User: The target is the peptidoglycan binding-like domain-containing protein from Calditerricola satsumensis.

Target sequence: MVIDGPLFGYAGVEYRKLVRGDRGSLVVLVQNRLRAAGYYKGSCHGVFDGATEYAVKRFQRAWGLPVTGLIGWQDYVALGLIE

Starting nanobody, numbered sequentially along the chain: QVQLQESGGGLVQAGGSLRLSCAASGRTDSVLLSGWFRQAPGKEREFVAAISRGGAITNYADSVKGRFTISRDNAKNTVYLQMNSLKPEDTAVYYCAALTVSYGSILYQYWGQGTQVTVSS

The two are predicted to dock like this:
């Protein structure tokens, strides 16, 4: 496996693909958005666990995004985290 | 609060075209995604197309790719679905939907009332 995907900057924040096993502030942001949308039921603990992955897939399926279980550029846009 | 009003449905022959419109009112600056869903008799509601607020992201169900185009006119707070090469299988009630963010980062999904599209063979 090569690197986890490209980094990109937006509004002073470095964004990257998020996959199961990742952790940090980007995961917290995603968890908060998914919880606000009703797709995630756990705490926003910043660990991309199985519950987070499941929530990502539910969101992706609902809005016609590729159902990958990963957070990429299209998912960040859809969650209103970038433009 | 966001209100959505669909228009443009009707009866059309197979191979024909229709353009659906979804006019949004209320807190339209809160909309993150706009989309179209459809429900045929005896079937579950299914995703058709979506567009992000900035227009940079568009997504389509596989069954409509290449035939349908979603677009938006932000000055009119209106989202369009151009439906070309229509097939009898496209017959359904088409619903406009918007995923919004309210204060406190709460997301709500609003639905229009639906507009009937009937494609005759």
């Amino acid at each position: 496996m090569v690197i986890d995907g490209p980094l990109f900057g937006y509004a002073g924040v470095e964004y990257r693909k998020l996959v199961r096993g990742d952790r940090g502030s980007l995961v917290v942001l995603v968890q908060n958005r998914l919880r606000a949308a009703g797709y995630y039921k756990g705490s926003c603990h910043g660990v991309f666990d199985g519950a987070t992955e499941y929530a990502v897939k539910r969101f992706q399926r609902a809005w016609g995004l590729p159902v990958t279980g990963l957070i990429g550029w299209q998912d960040y846009v859809a969650l209103g985290l970038i433009e | 609060q966001v209100q959505l009003q669909e228009s443009g449905g009707g009866l059309v022959q197979a191979g024909g075209s229709l353009r659906l419109s979804c006019a949004a009112s209320g807190r339209t600056d809160s909309v993150l995604l706009s989309g179209w869903f459809r429900q045929a008799p005896g079937k579950e509601r299914e995703f058709v197309a979506a567009i992000s607020r900035g227009g940079a992201i568009t997504n389509y169900a596989d069954s409509v790719k290449g035939r349908f185009t979603i677009s938006r006119d932000n000055a009119k707070n209106t989202v369009y679905l151009q439906m070309n090469s229509l097939k009898p299988e496209d017959t359904a009630v088409y619903y406009c939907a918007a995923l919004t963010v309210s204060y406190g980062s709460i997301l709500y999904q609003y639905w229009g009332q639906g507009t009937q599209v009937t494609v005759s063979s």

Reply: Every structure and effect described here is computed from a predicted model of the complex, not measured.

User: What happens with I57L in CDR2 and L107R in CDR3?

Reply: This variant underperforms the starting nanobody in silico. Neither is placed reliably on the target, so contacts cannot explain the difference. The start remains the parent.

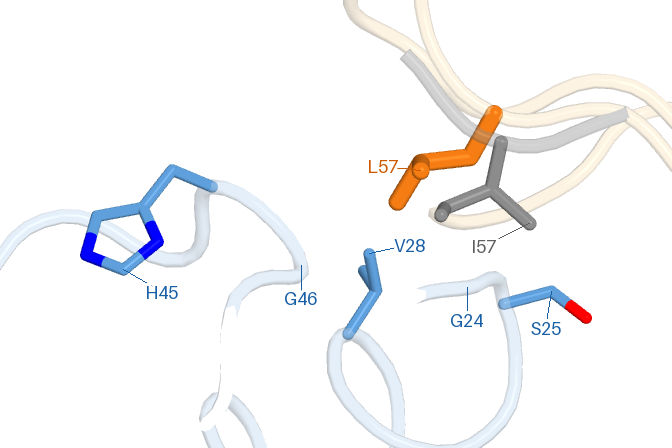
I57L near target V28 and H45, with the old binder laid onto the new pose: old side chain gray, new orange, target residues blue. These views use one predicted model apiece and draw its polar contacts as dashes; the text follows the consensus of the predictions, so the two can differ.

User: And I106L, in CDR3?

Reply: It ranks worse and is dropped. The binding mode is still uncertain, leaving no structural explanation.

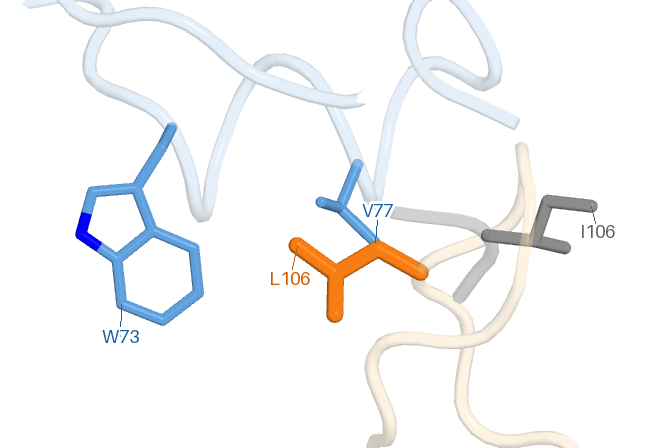
I106L near target W73 and V77, with the old binder laid onto the new pose.

User: What does L32S do in CDR1?

Reply: It is predicted to bind far better and becomes the parent. The nanobody now adopts a defined position, with S32 hydrogen bonding to the backbone of target A78. Leucine's side chain cannot make that bond, so the small hydroxyl may help anchor the loop.

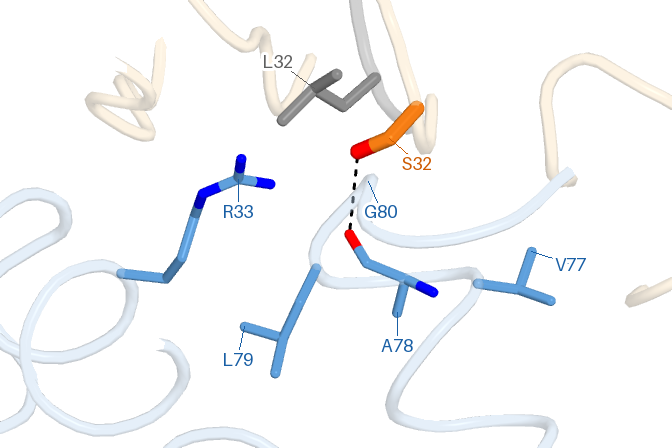
L32S with target V77, A78 and L79.

User: How does L99Y in CDR3 compare with that parent?

Reply: It ranks far worse and is discarded. L99 nestles against target F59 and W63, whereas with tyrosine the model loses its well-defined docking. A large ring with a hydroxyl probably fits this hydrophobic spot poorly.

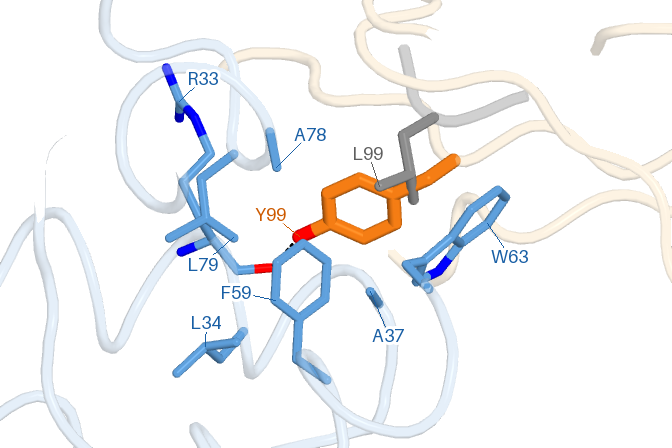
L99Y with target F59, W63 and A78.

User: What about S32V with A50L in CDR2?

Reply: Expect a much weaker binder, so the parent stays. Valine lacks the hydroxyl that bonds to target A78, and leucine adds bulk where A50 rests against target W63. Either could explain why the placement becomes unreliable.

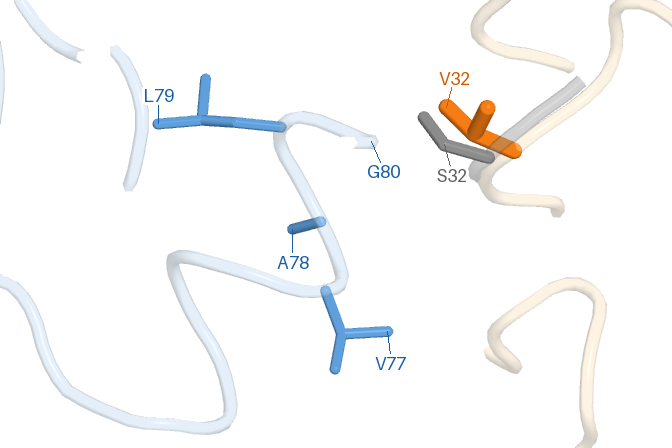
S32V beside target A78 and L79.

User: And A97S with L99F, both in CDR3?

Reply: The pair underperforms by a wide margin in silico and is not kept. S97 only grazes target W63, which A97 sits against. F99 adds target A37 and L79 to leucine's contacts, but binder S105 and L107 lose their hydrogen bonds to target R33 and A37. The ring may displace the loop, though the substitutions are not separated.

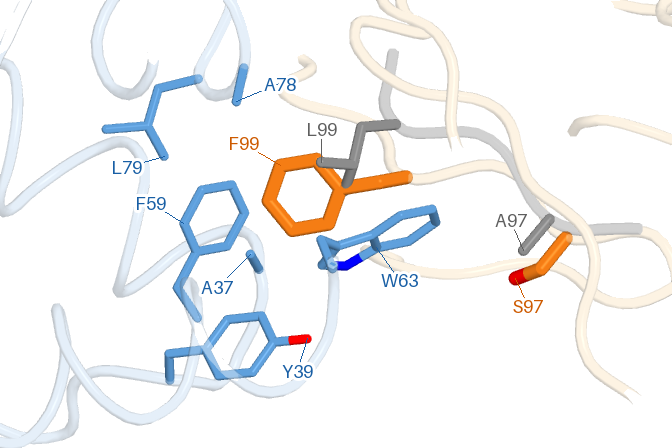
A97S and L99F with target A37, F59, W63 and L79.

User: What comes of V101I and Q109E in CDR3?

Reply: This variant is expected to be a stronger binder and becomes the parent. I101 keeps valine's contact with target R33 and also reaches G80. Q109 hydrogen bonds to target Y39, while E109 bonds to both Y39 and W63 and lies against both rings, plausibly because a carboxylate accepts hydrogen bonds well. Binder S105 loses its side-chain bond to target R33. Either substitution could account for the gain.

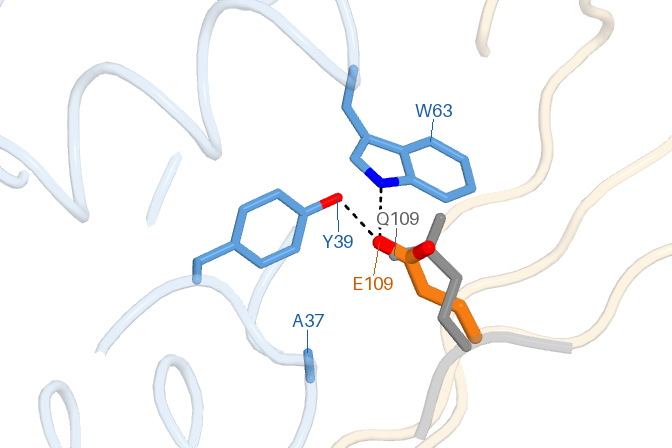
Q109E with target Y39 and W63.

User: Does E109D change anything?

Reply: It is predicted to bind far worse, so E109 stays. Aspartate keeps the charge but makes no consistent target contact, apparently being too short to reach Y39 and W63. Binder N59 also loses its bond to the target G64 backbone, and binder A97 leaves W63.

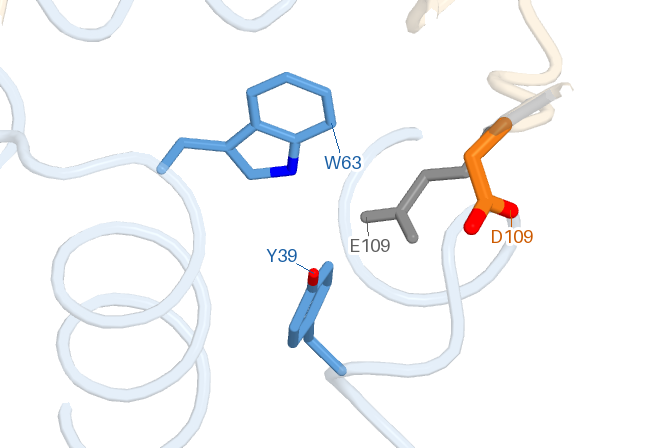
E109D with target Y39 and W63.

User: What about N59G in CDR2?

Reply: That ranks far worse and is dropped. N59 lies against target G64 and hydrogen bonds to its backbone, while glycine hardly reaches it. The polar side chain seems to secure this edge of the interface.

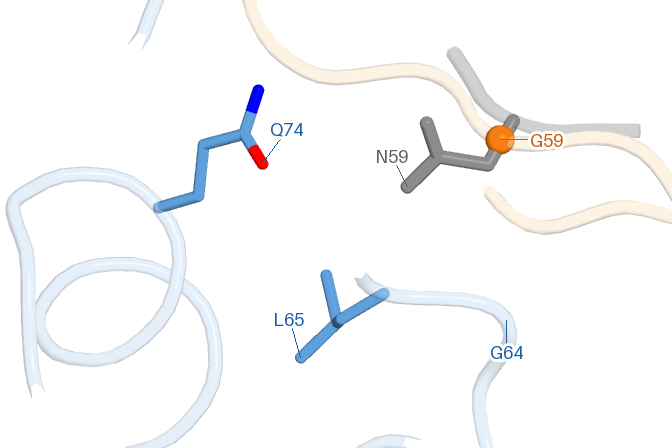
N59G with target G64, L65 and Q74.

User: And S34N in CDR1 with E109A?

Reply: The variant underperforms in silico, leaving the parent unchanged. A109 gives up glutamate's bonds to target Y39 and W63, N34 loses serine's faint contact with W63, and binder N59 loses its bond to target G64. Losing glutamate is a plausible cause, given E109D, but S34N may contribute.

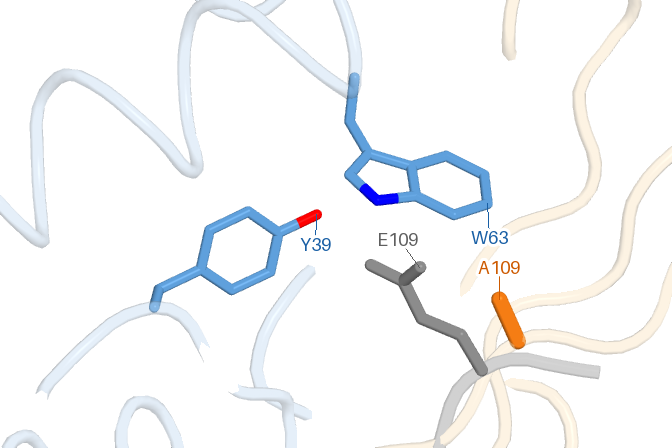
E109A with target Y39 and W63.

User: How do L33M in CDR1 and L107V fare?

Reply: Together they are predicted to bind much worse and are discarded. M33 retains leucine's contacts with target W63 and A78. L107 spans target R33, A37 and L79, whereas V107 reaches only A36 and A37, and binder S105 loses its backbone bond to R33. Valine may be too short, although methionine cannot be cleared.

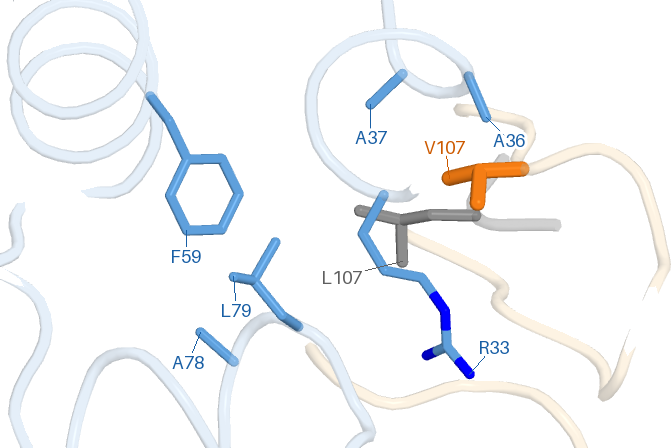
L107V with target R33, A36, A37 and L79.

User: What happens with L99F and I101F?

Reply: This pair ranks far worse, so the parent stands. F101 touches target R33 and G80 as isoleucine does, and F99 again adds target A37 and L79. However, binder N59 and S105 lose their bonds to target G64 and R33, and binder A97 leaves target W63. Every aromatic variant at 99 fares badly, suggesting crowding, though I101F may share the responsibility.

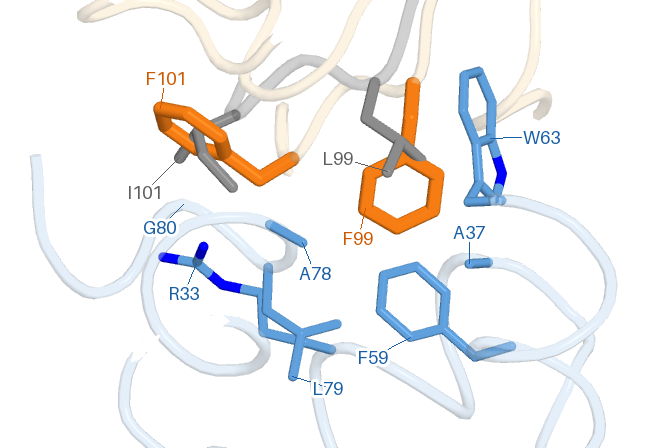
L99F and I101F with target R33, F59, W63 and G80.

User: And A98E, in CDR3?

Reply: It ranks about level with the parent and is not adopted. Alanine and glutamate both merely brush target W63, so the side chain probably has little role in the interface.

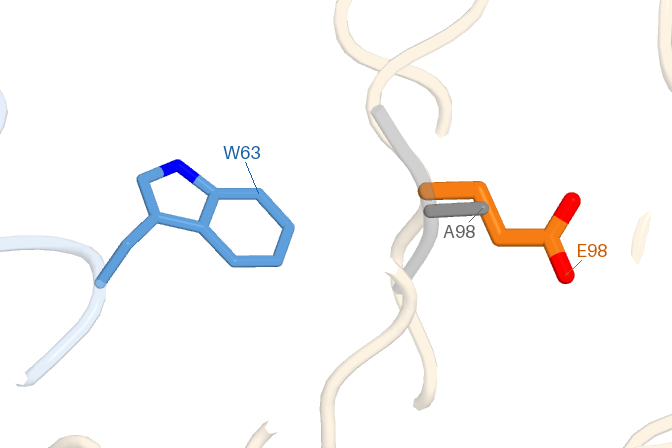
A98E near target W63.

User: What does L33A do?

Reply: It is expected to be a far weaker binder and is dropped. L33 covers target W63 and A78, while alanine makes no lasting contact, and binder N59 loses its bond to target G64. This hydrophobic surface appears to need a larger side chain.

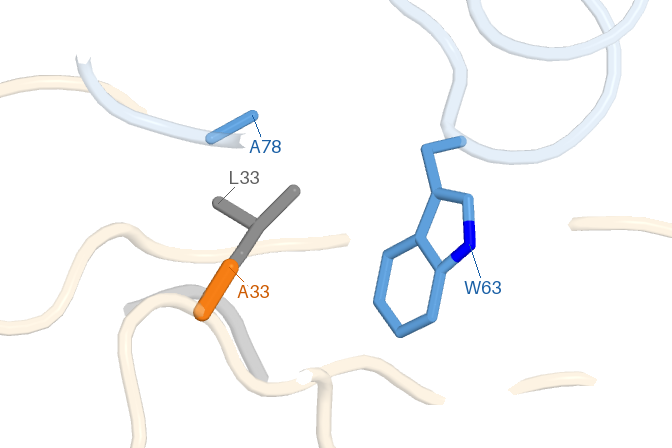
L33A with target W63 and A78.

User: What about L33Y with G54N in CDR2?

Reply: The variant outperforms the parent in silico and replaces it. Y33 keeps leucine's contacts with target W63 and A78, extends to L65, and hydrogen bonds to the W63 backbone. N54 just skims target E83, where glycine has no regular contact. Binder N59 switches its bond from target G64 to Q74, and binder L99 gains target A78. Tyrosine's ring and hydroxyl offer the likelier explanation, but neither substitution is tested alone.

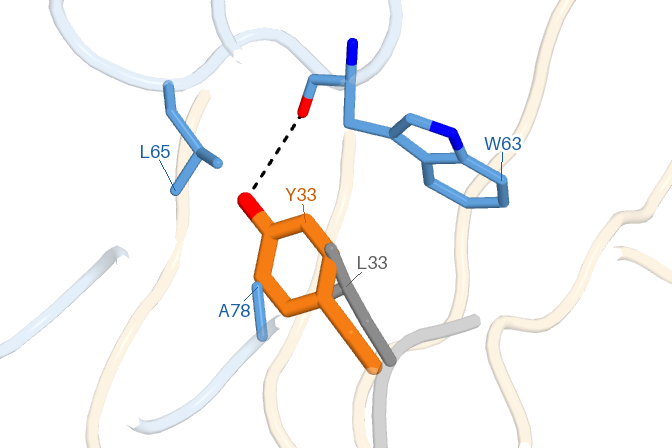
L33Y with target W63, L65 and A78.

User: How does A56S in CDR2 compare?

Reply: It is predicted to bind about as well, and the parent keeps alanine. A56 rests against target W73 and serine touches it only lightly, so that contact seems to count for little.

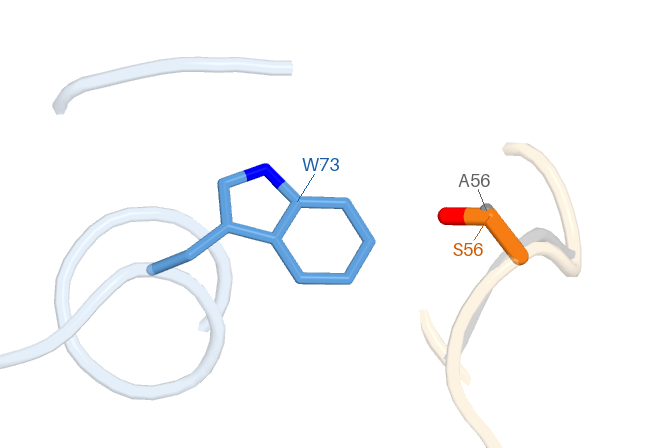
A56S beside target W73.

User: And N59S with L99V?

Reply: They underperform heavily in silico and are discarded. S59 bonds to the target G64 backbone in place of Q74. V99 retains target W63 but loses F59 and A78, while binder Y33 loses its bond to W63 and its contact with target L65. Shortening both side chains may loosen the central packing, but their effects cannot be separated.

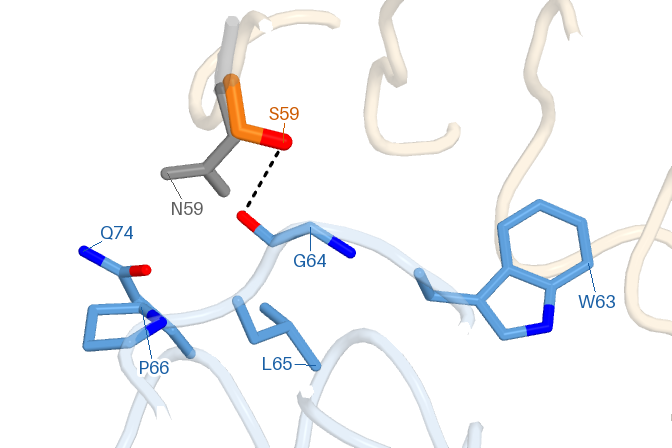
N59S with target G64, L65 and Q74.

User: What about A56S combined with I106L?

Reply: The ranking is essentially unchanged, and so is the parent. S56 again eases off target W73. L106 sits more closely against target A36 than isoleucine does, and binder L107 gains a backbone bond to target A37, with no net benefit. The earlier setback for I106L, in an unreliably placed nanobody, does not recur here.

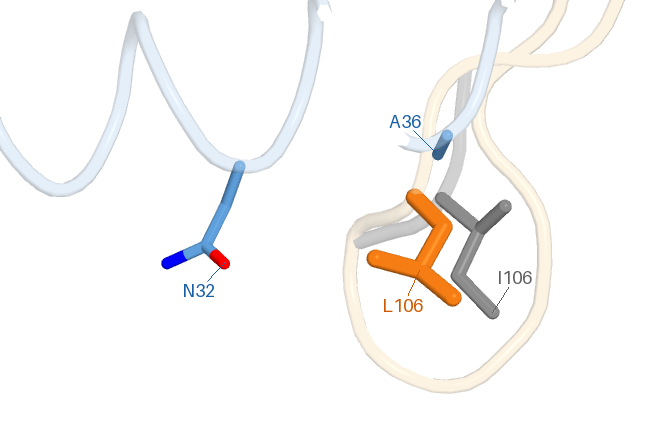
I106L with target N32 and A36.

User: What does S105G do in CDR3?

Reply: It performs on a par with the parent in silico and is not carried forward. Both residues bond to target R33 through their own backbone, which likely makes the serine side chain dispensable.

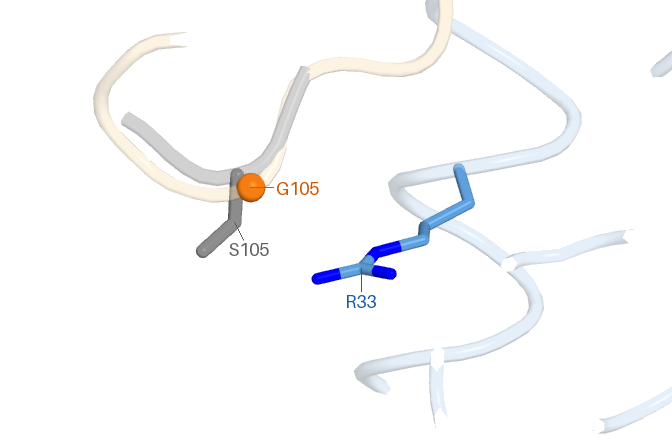
S105G with target R33.

User: Which design is best overall, and what does this target want?

Reply: The best carries L32S, L33Y, G54N, V101I and Q109E. It has a confidently modelled interface and is predicted to bind far better than the start.

Its sequence is: QVQLQESGGGLVQAGGSLRLSCAASGRTDSVSYSGWFRQAPGKEREFVAAISRNGAITNYADSVKGRFTISRDNAKNTVYLQMNSLKPEDTAVYYCAALTISYGSILYEYWGQGTQVTVSS

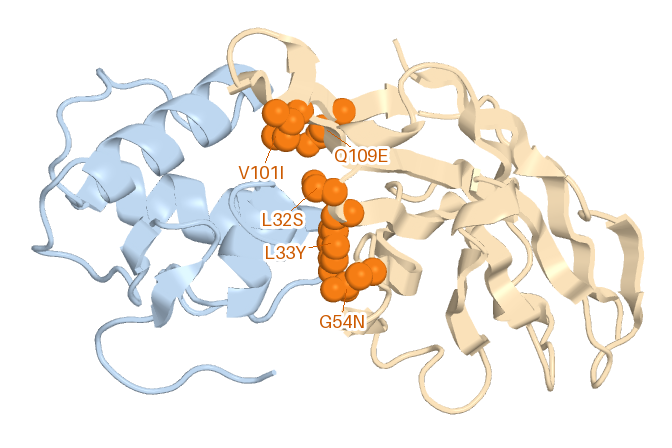
The whole final complex, with the target pale blue, the binder pale orange and side chains that differ from the start as orange spheres.

The predictions favor surrounding target W63, here with binder Y33, A97, L99, E109 and framework F37 and F47. On the binder, position 33 needs a large side chain, with tyrosine in the best design, and 99 suits leucine against target F59, W63 and A78. Binder I101 and L107 extend the hydrophobic contact toward target R33, G80 and L79.

The favored polar anchors are serine at 32 for the target A78 backbone, asparagine at 59 for target G64 or Q74, and glutamate at 109 for target Y39 and W63. Binder R53 also forms a salt bridge with target E83, and binder I57 meets target W73, Q74 and V77, though no variant isolates either.

The predictions argue against hydrophobic residues at binder position 32, aromatic rings at 99, and shortening 33, 59 or 109. Valine at 99 or 107 also looks unfavorable, though only in paired substitutions. Binder positions 56, 98 and 105 tolerate the replacements tried.